# Side-chain preferences of a minibinder against a Chloroflexota protein

The target is the ARG and Rhodanese-Phosphatase-superfamily-associated domain-containing protein from a Chloroflexota bacterium: MNPILWSITLRPQPLEICCWRICYAVRLKNAIRGKEGLEMATGSAVDVVRACLEHEPPEGLRVGPPQIAGTLTLFPIFRDATGLDYITLAEAKEAQRSVEITELGPLGNVSRLVVKNAGALPVLIIDGDLLLGLKQDRVLNTTILVPARSTLEIPVSCVEAGRWHARSTTARRGDFSVSPGVRAAKLKSMIRRTRASGKFDSDQHAIWKEVHKYVGSLGVASETKAYSDIERQRRSQIEQRLAQLKPADGQSGVLAAVGGRPVSLDLFDKASTLSRFWQGLIGSYITESLATAASEVSVDVEAATEWIRGLGSGEASVHPAVGMGEAALITGAGHDLSALVVDGVPVHIAAQHEKRGSMSLTHAAVD

The starting design is a minibinder of 66 residues with two helices: GDDDGDKTEEEREFDRNPQMYDTNVAIHDLAEHMRRHGGTRRQRRRLARLIRRYRRQLADHDRRRR

The site on the target brings together a helical face (Q204, H205, W208, K209 and H212), the strand residue C158, a loop from L107 to S111, and the further loop residues A161, G162, W164, H165 and K225. It offers aromatic and aliphatic surfaces for packing, backbone groups for hydrogen bonding, and positively charged lysines. Binding has not been measured, and all structures and outcomes described here come from computational prediction.

Each variant is made from the running best and compared with it. At the outset this is the starting design, which cannot be placed on the target with confidence.

## Positions along the two binder helices

Binding to the target under E10D+E11W is predicted to be preserved. In the binder's first helix, one acidic side chain is shortened and its neighbour becomes a large aromatic. The placement remains uncertain, and the starting design stays the running best.

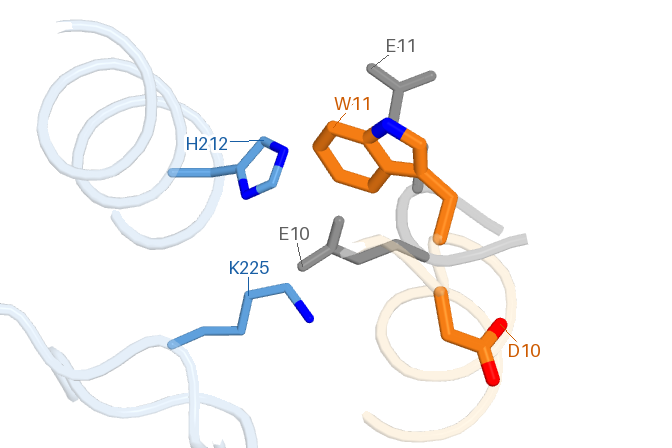
E10D+E11W with target H212 and K225, showing old side chains in gray, new ones in orange and target residues in blue. Throughout, dashed lines are the polar contacts of just the one model drawn; some don't hold up in repeat predictions, and the text doesn't count them.

With Y21R+L58A in place, the binder is expected to bind the target less well. An aromatic residue in the first helix becomes a cation, and a leucine in the second is cut back to a methyl group. Lost nonpolar surface may be responsible, although there is no reliable pose to confirm this.

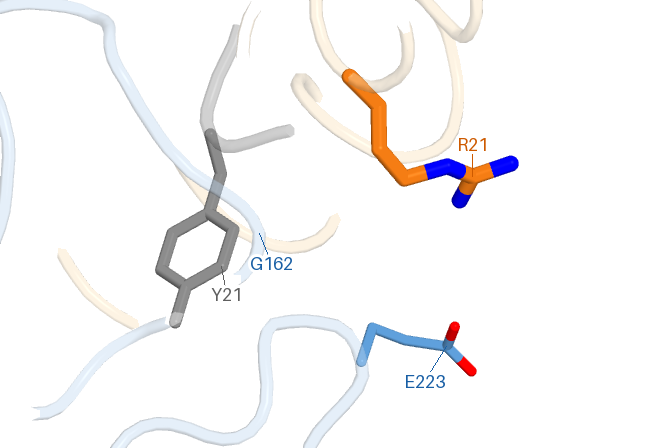
Y21R with target G162 and E223, the old binder laid onto the new pose.

The modelled interface after D29E+R65N is less stable. The pair lengthens an acid in the first helix and removes a positive charge near the end of the second. Neither design has dependable contacts that could explain the loss.

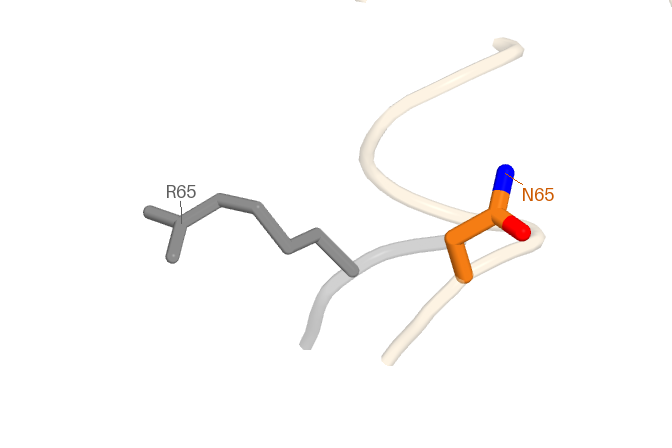
R65N, with the old binder laid onto the new pose and no target residue close enough to draw.

When E10Q+Y54V is put into the binder, predicted affinity falls. Position 10 loses its charge, while position 54 exchanges an aromatic ring for a small, β-branched side chain. Valine generally suits helices poorly, which may contribute, but the two effects cannot be separated and the pose is still unresolved.

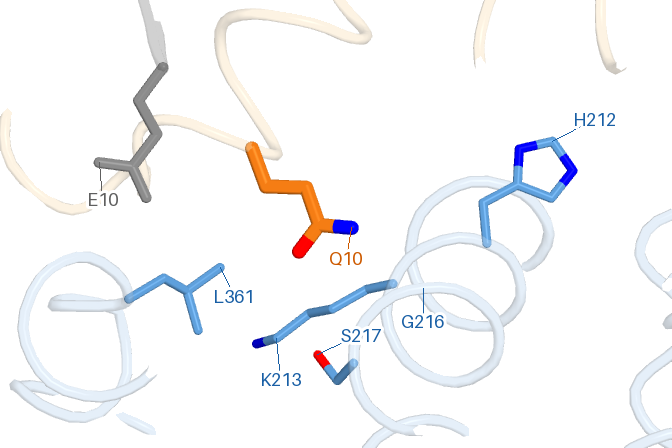
E10Q with target H212, K213, G216 and S217, the old binder laid onto the new pose.

Variant E10F+D15S shows essentially no change in computed affinity. Replacing two acids in the first helix with an aromatic ring and a small hydroxyl group does not settle the binder on the target, and neither substitution is kept.

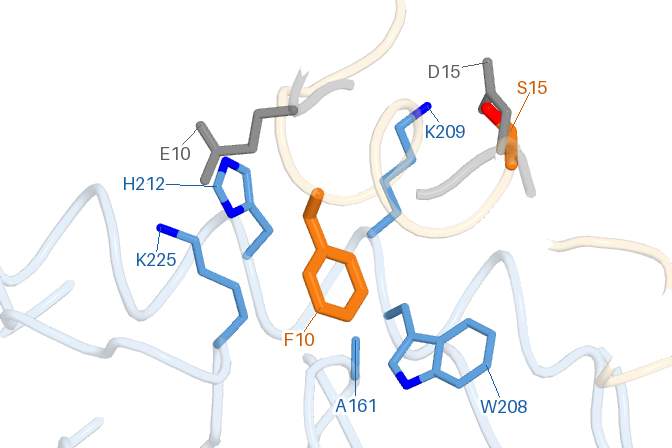
E10F+D15S with target A161, W208, K209, H212 and K225, the old binder laid onto the new pose.

For E10V+L58V, the predicted outcome is about the same affinity. Each helix receives a valine, and the binding mode remains undefined. Since these valines are tolerated together, β-branching alone seems an incomplete explanation for the earlier loss with E10Q+Y54V.

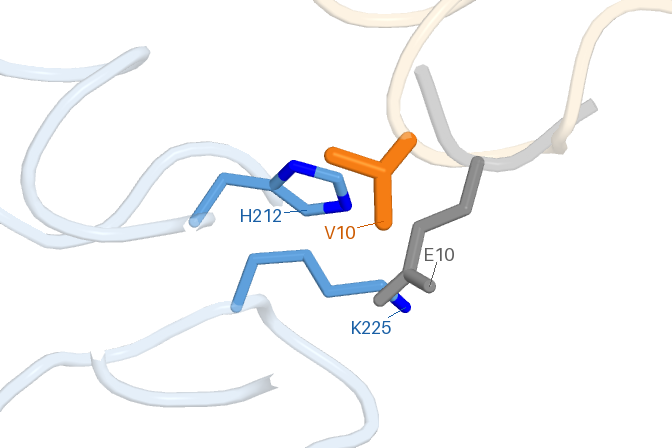
E10V with target H212 and K225, the old binder laid onto the new pose.

Binding under Y21Q+L58I is predicted to be impaired. No trustworthy contacts are available, but this variant shares the removal of Y21 with the unfavourable Y21R+L58A. Because L58 can be replaced without evident cost in E10V+L58V, suspicion falls mainly on the loss of the tyrosine.

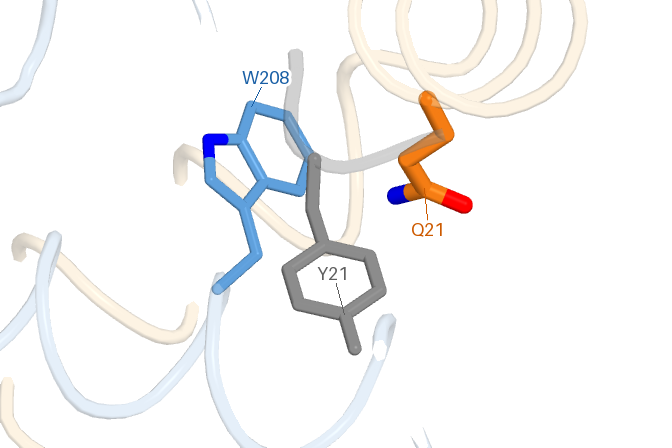
Y21Q with target W208, the old binder laid onto the new pose.

With D15E+R65H in place, the binder is expected to bind about as well as before. Position 15 keeps its charge on a longer side chain, and position 65 takes a shorter, largely neutral one. The binder still lacks a well-defined placement, and the pair is set aside.

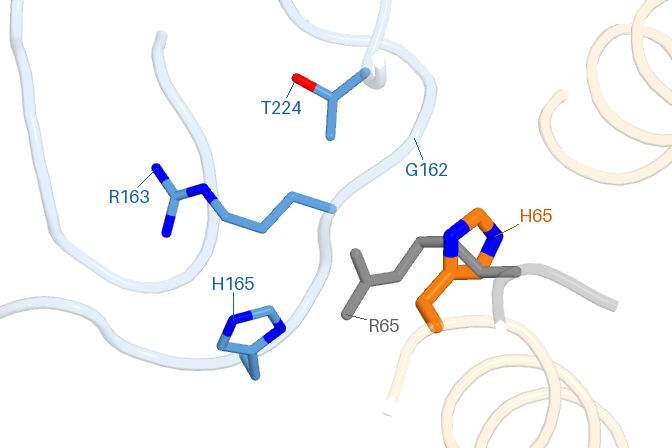
R65H with target G162, R163, H165 and T224.

The interface after E11D+Y54Q is predicted to be less stable. As with valine, glutamine at position 54 accompanies a loss, which may indicate a preference there for a large hydrophobic residue. The partner substitutions and uncertain poses make this tentative. The starting design remains the running best.

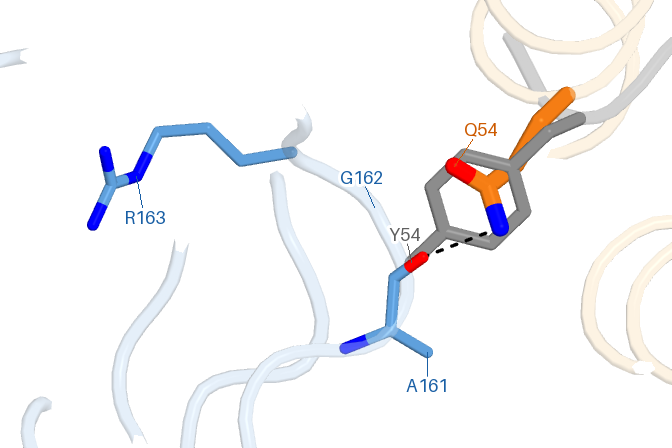
Y54Q with target A161, G162 and R163, the old binder laid onto the new pose.

## The target loops around A161 and L107

When N17S+H61I is put into the binder, predicted affinity rises. The design now adopts a confident pose, in which binder S17 hydrogen bonds to the backbone of target A161 and rests against A161 and W208. On the second helix, I61 lies against target G162.

A small serine plausibly lets the helix approach the loop closely while still satisfying a backbone polar group, and isoleucine can cover the surface left open by a glycine. Neither substitution is tested alone, so the gain belongs to the pair. Both are carried forward in the new running best.

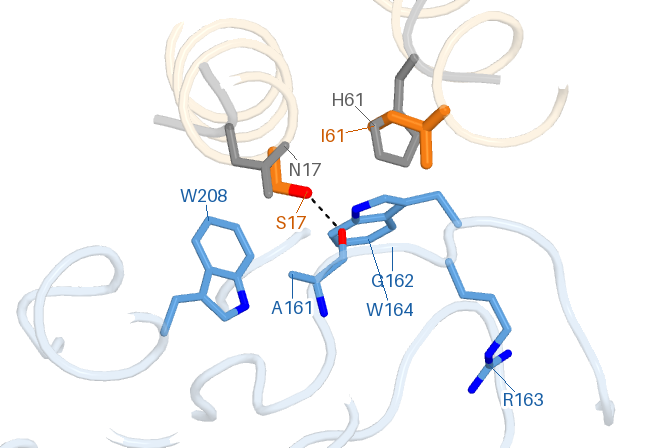
N17S+H61I with target A161, G162, R163, W164 and W208.

Variant D62Q+R65S gives no appreciable change in predicted affinity. Binder D62 hydrogen bonds to target H165, whereas Q62 bonds to the backbone of W164. Binder R65 bonds to the backbone of target G162 and contacts G162 and T224, but the shorter serine only grazes G162 and H165.

Elsewhere, binder F14 exchanges target W208 and K209 for K225, binder E10 loses its packing against K225, and binder D22 gains a hydrogen bond to target H205. These changes may offset one another, or this end of the helix may contribute little. The running best is unchanged.

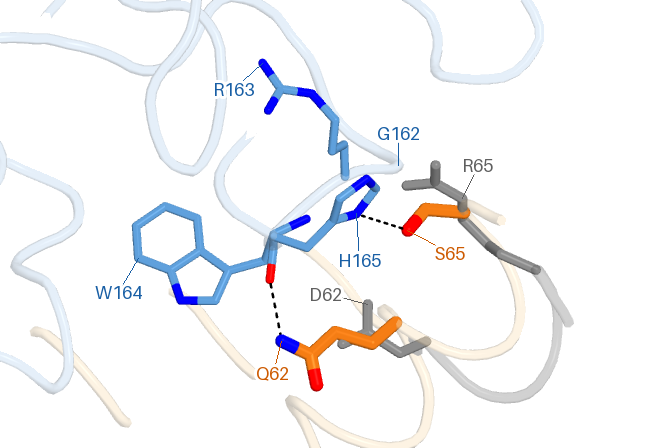
D62Q+R65S with target G162, R163, W164 and H165, the old binder laid onto the new pose.

For Y54L+R55L, the prediction is again similar affinity. Binder Y54 lies against target L107 and hydrogen bonds to its backbone, while L54 makes no persistent target contact. Position 55 only brushes L107 with either side chain, and binder E10 ceases to pack against target K225.

The tyrosine's contacts therefore appear dispensable here. Leucine may preserve hydrophobic bulk within the binder that valine and glutamine do not, although those are tested in the starting design with other partners. The pair is not retained.

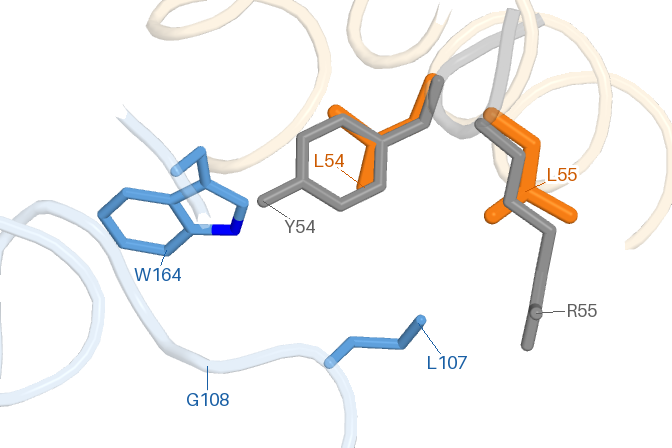
Y54L+R55L with target L107, G108 and W164.

## The target helix around W208 and the nearby K225

Binding under E13H+Y21L is predicted to be severely impaired. In the running best, binder E13 has no lasting target contact, whereas Y21 nestles against target V110, Q204 and W208, bridging a loop and the helix. The variant can no longer be placed reliably and is discarded.

Leucine probably lacks the reach and flat surface needed to span these residues, a reading consistent with the losses that accompany arginine and glutamine at position 21. A contribution from E13H, which removes a negative charge, cannot be excluded.

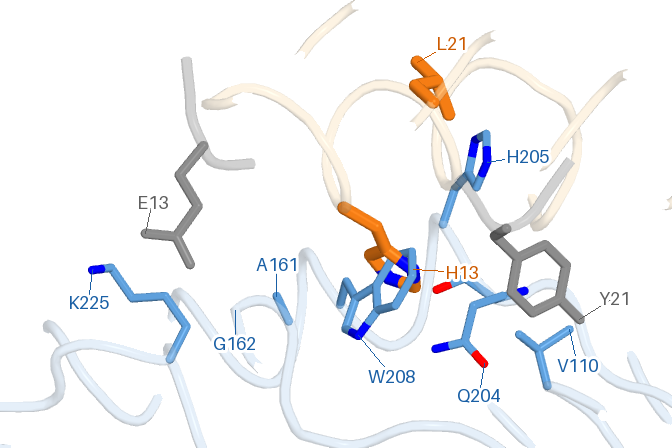
E13H+Y21L with target V110, Q204, H205, W208 and K225, the variant laid onto the earlier design's pose.

With D22Y+R55K in place, the binder is expected to bind much as the running best does. Before and after, position 22 only skims target H205 and position 55 only skims L107, so the added ring finds little to cover. The pose shifts, and binder E10, S17 and P18 lose their packing against target K225, W208 and H205, respectively. The contacts do not explain why these losses cost so little. Neither substitution is kept.

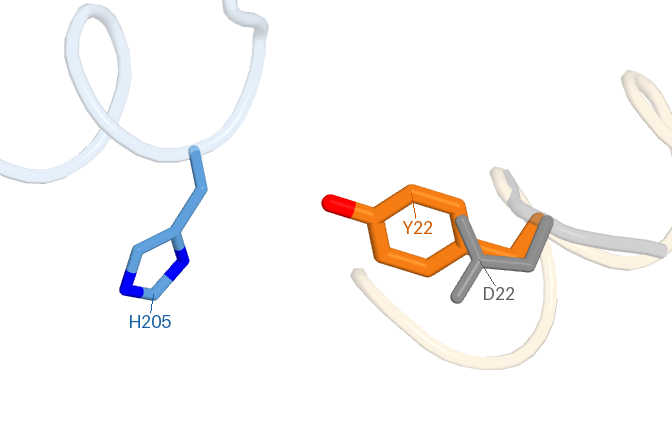
D22Y with target H205.

The modelled interface after E10W+P18M is far more stable. Binder W10 has the same partners as the glutamate it replaces, hydrogen bonding to target H212 and lying against H212 and K225. M18 keeps the proline's contacts with target H205 and W208 and also reaches Q204. In addition, binder E13 forms a salt bridge with target K225, and binder F14 gains contact with H205.

Proline lacks the amide hydrogen used in helical hydrogen bonding, so methionine may regularise the first helix while supplying a longer, adaptable side chain. Removing the acid at position 10 may also leave K225 freer to pair with E13. The individual contributions are unresolved, and both substitutions enter the running best.

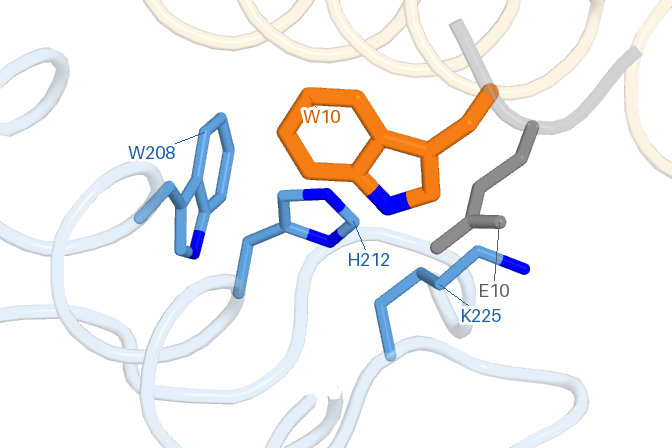
E10W with target W208, H212 and K225.

When W10L+H28Q is put into the binder, predicted affinity holds. L10 still contacts target H212 and K225 but cannot form the hydrogen bond to H212. Like the histidine before it, binder Q28 bonds to the backbone of target G108 and sits against N109, and it adds a hydrogen bond to N109.

The bond gained may compensate for the bond lost, or nonpolar packing may suffice at position 10. Hydrophobicity there is no guarantee of a gain, since the phenylalanine and valine variants do not improve the starting design. The running best stands.

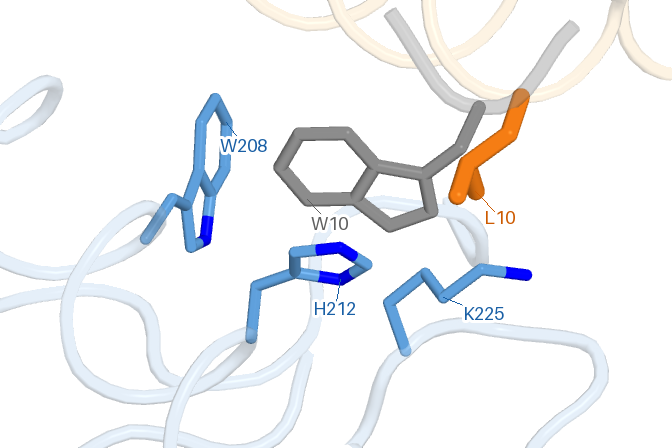
W10L with target W208, H212 and K225.

## The interface as a whole

The best design overall carries E10W+N17S+P18M+H61I and is predicted, with a confident interface, to bind far better than the start: GDDDGDKTEWEREFDRSMQMYDTNVAIHDLAEHMRRHGGTRRQRRRLARLIRRYRRQLADIDRRRR

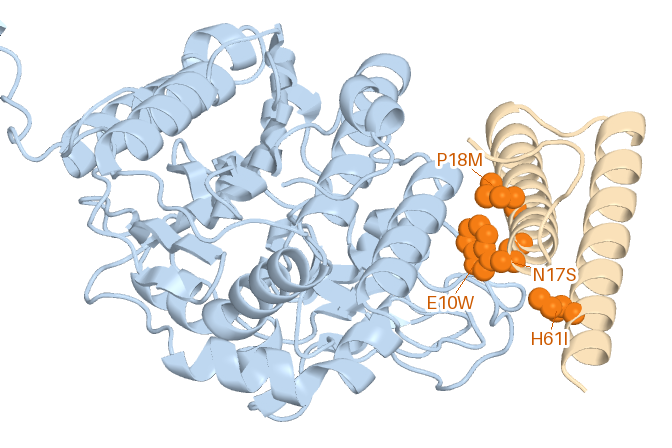
The whole final complex, with the target in pale blue, the binder in pale orange and side chains that differ from the start as orange spheres.

The predictions favour a binder whose first helix covers target W208 and its neighbours with large aromatic or flexible nonpolar side chains, here F14, M18 and Y21. Among them, a small hydrogen-bonding residue at position 17 suits the backbone of target A161. At one end of this patch, tryptophan at position 10, or perhaps leucine, meets target H212 and K225, while an acid at position 13 pairs with K225. At the other, polar side chains engage the target backbone: N24 at G108 and V110, and histidine or glutamine at position 28 at G108.

Hydrophobic residues complete the interface, with binder M20, Y54 and L58 around target W164, and I51 against L107. Binder R65 hydrogen bonds to target H165 but appears replaceable, and I61 has no steady target contact in the final model. The roles of F14, M20, N24 and I51 rest on the structure alone, since none is varied.

The predictions argue most consistently against replacing Y21, although it is always changed alongside another residue. More tentatively, they disfavour proline at position 18 and valine or glutamine at position 54, and they show no benefit from the changes tried at the peripheral positions 22 and 55.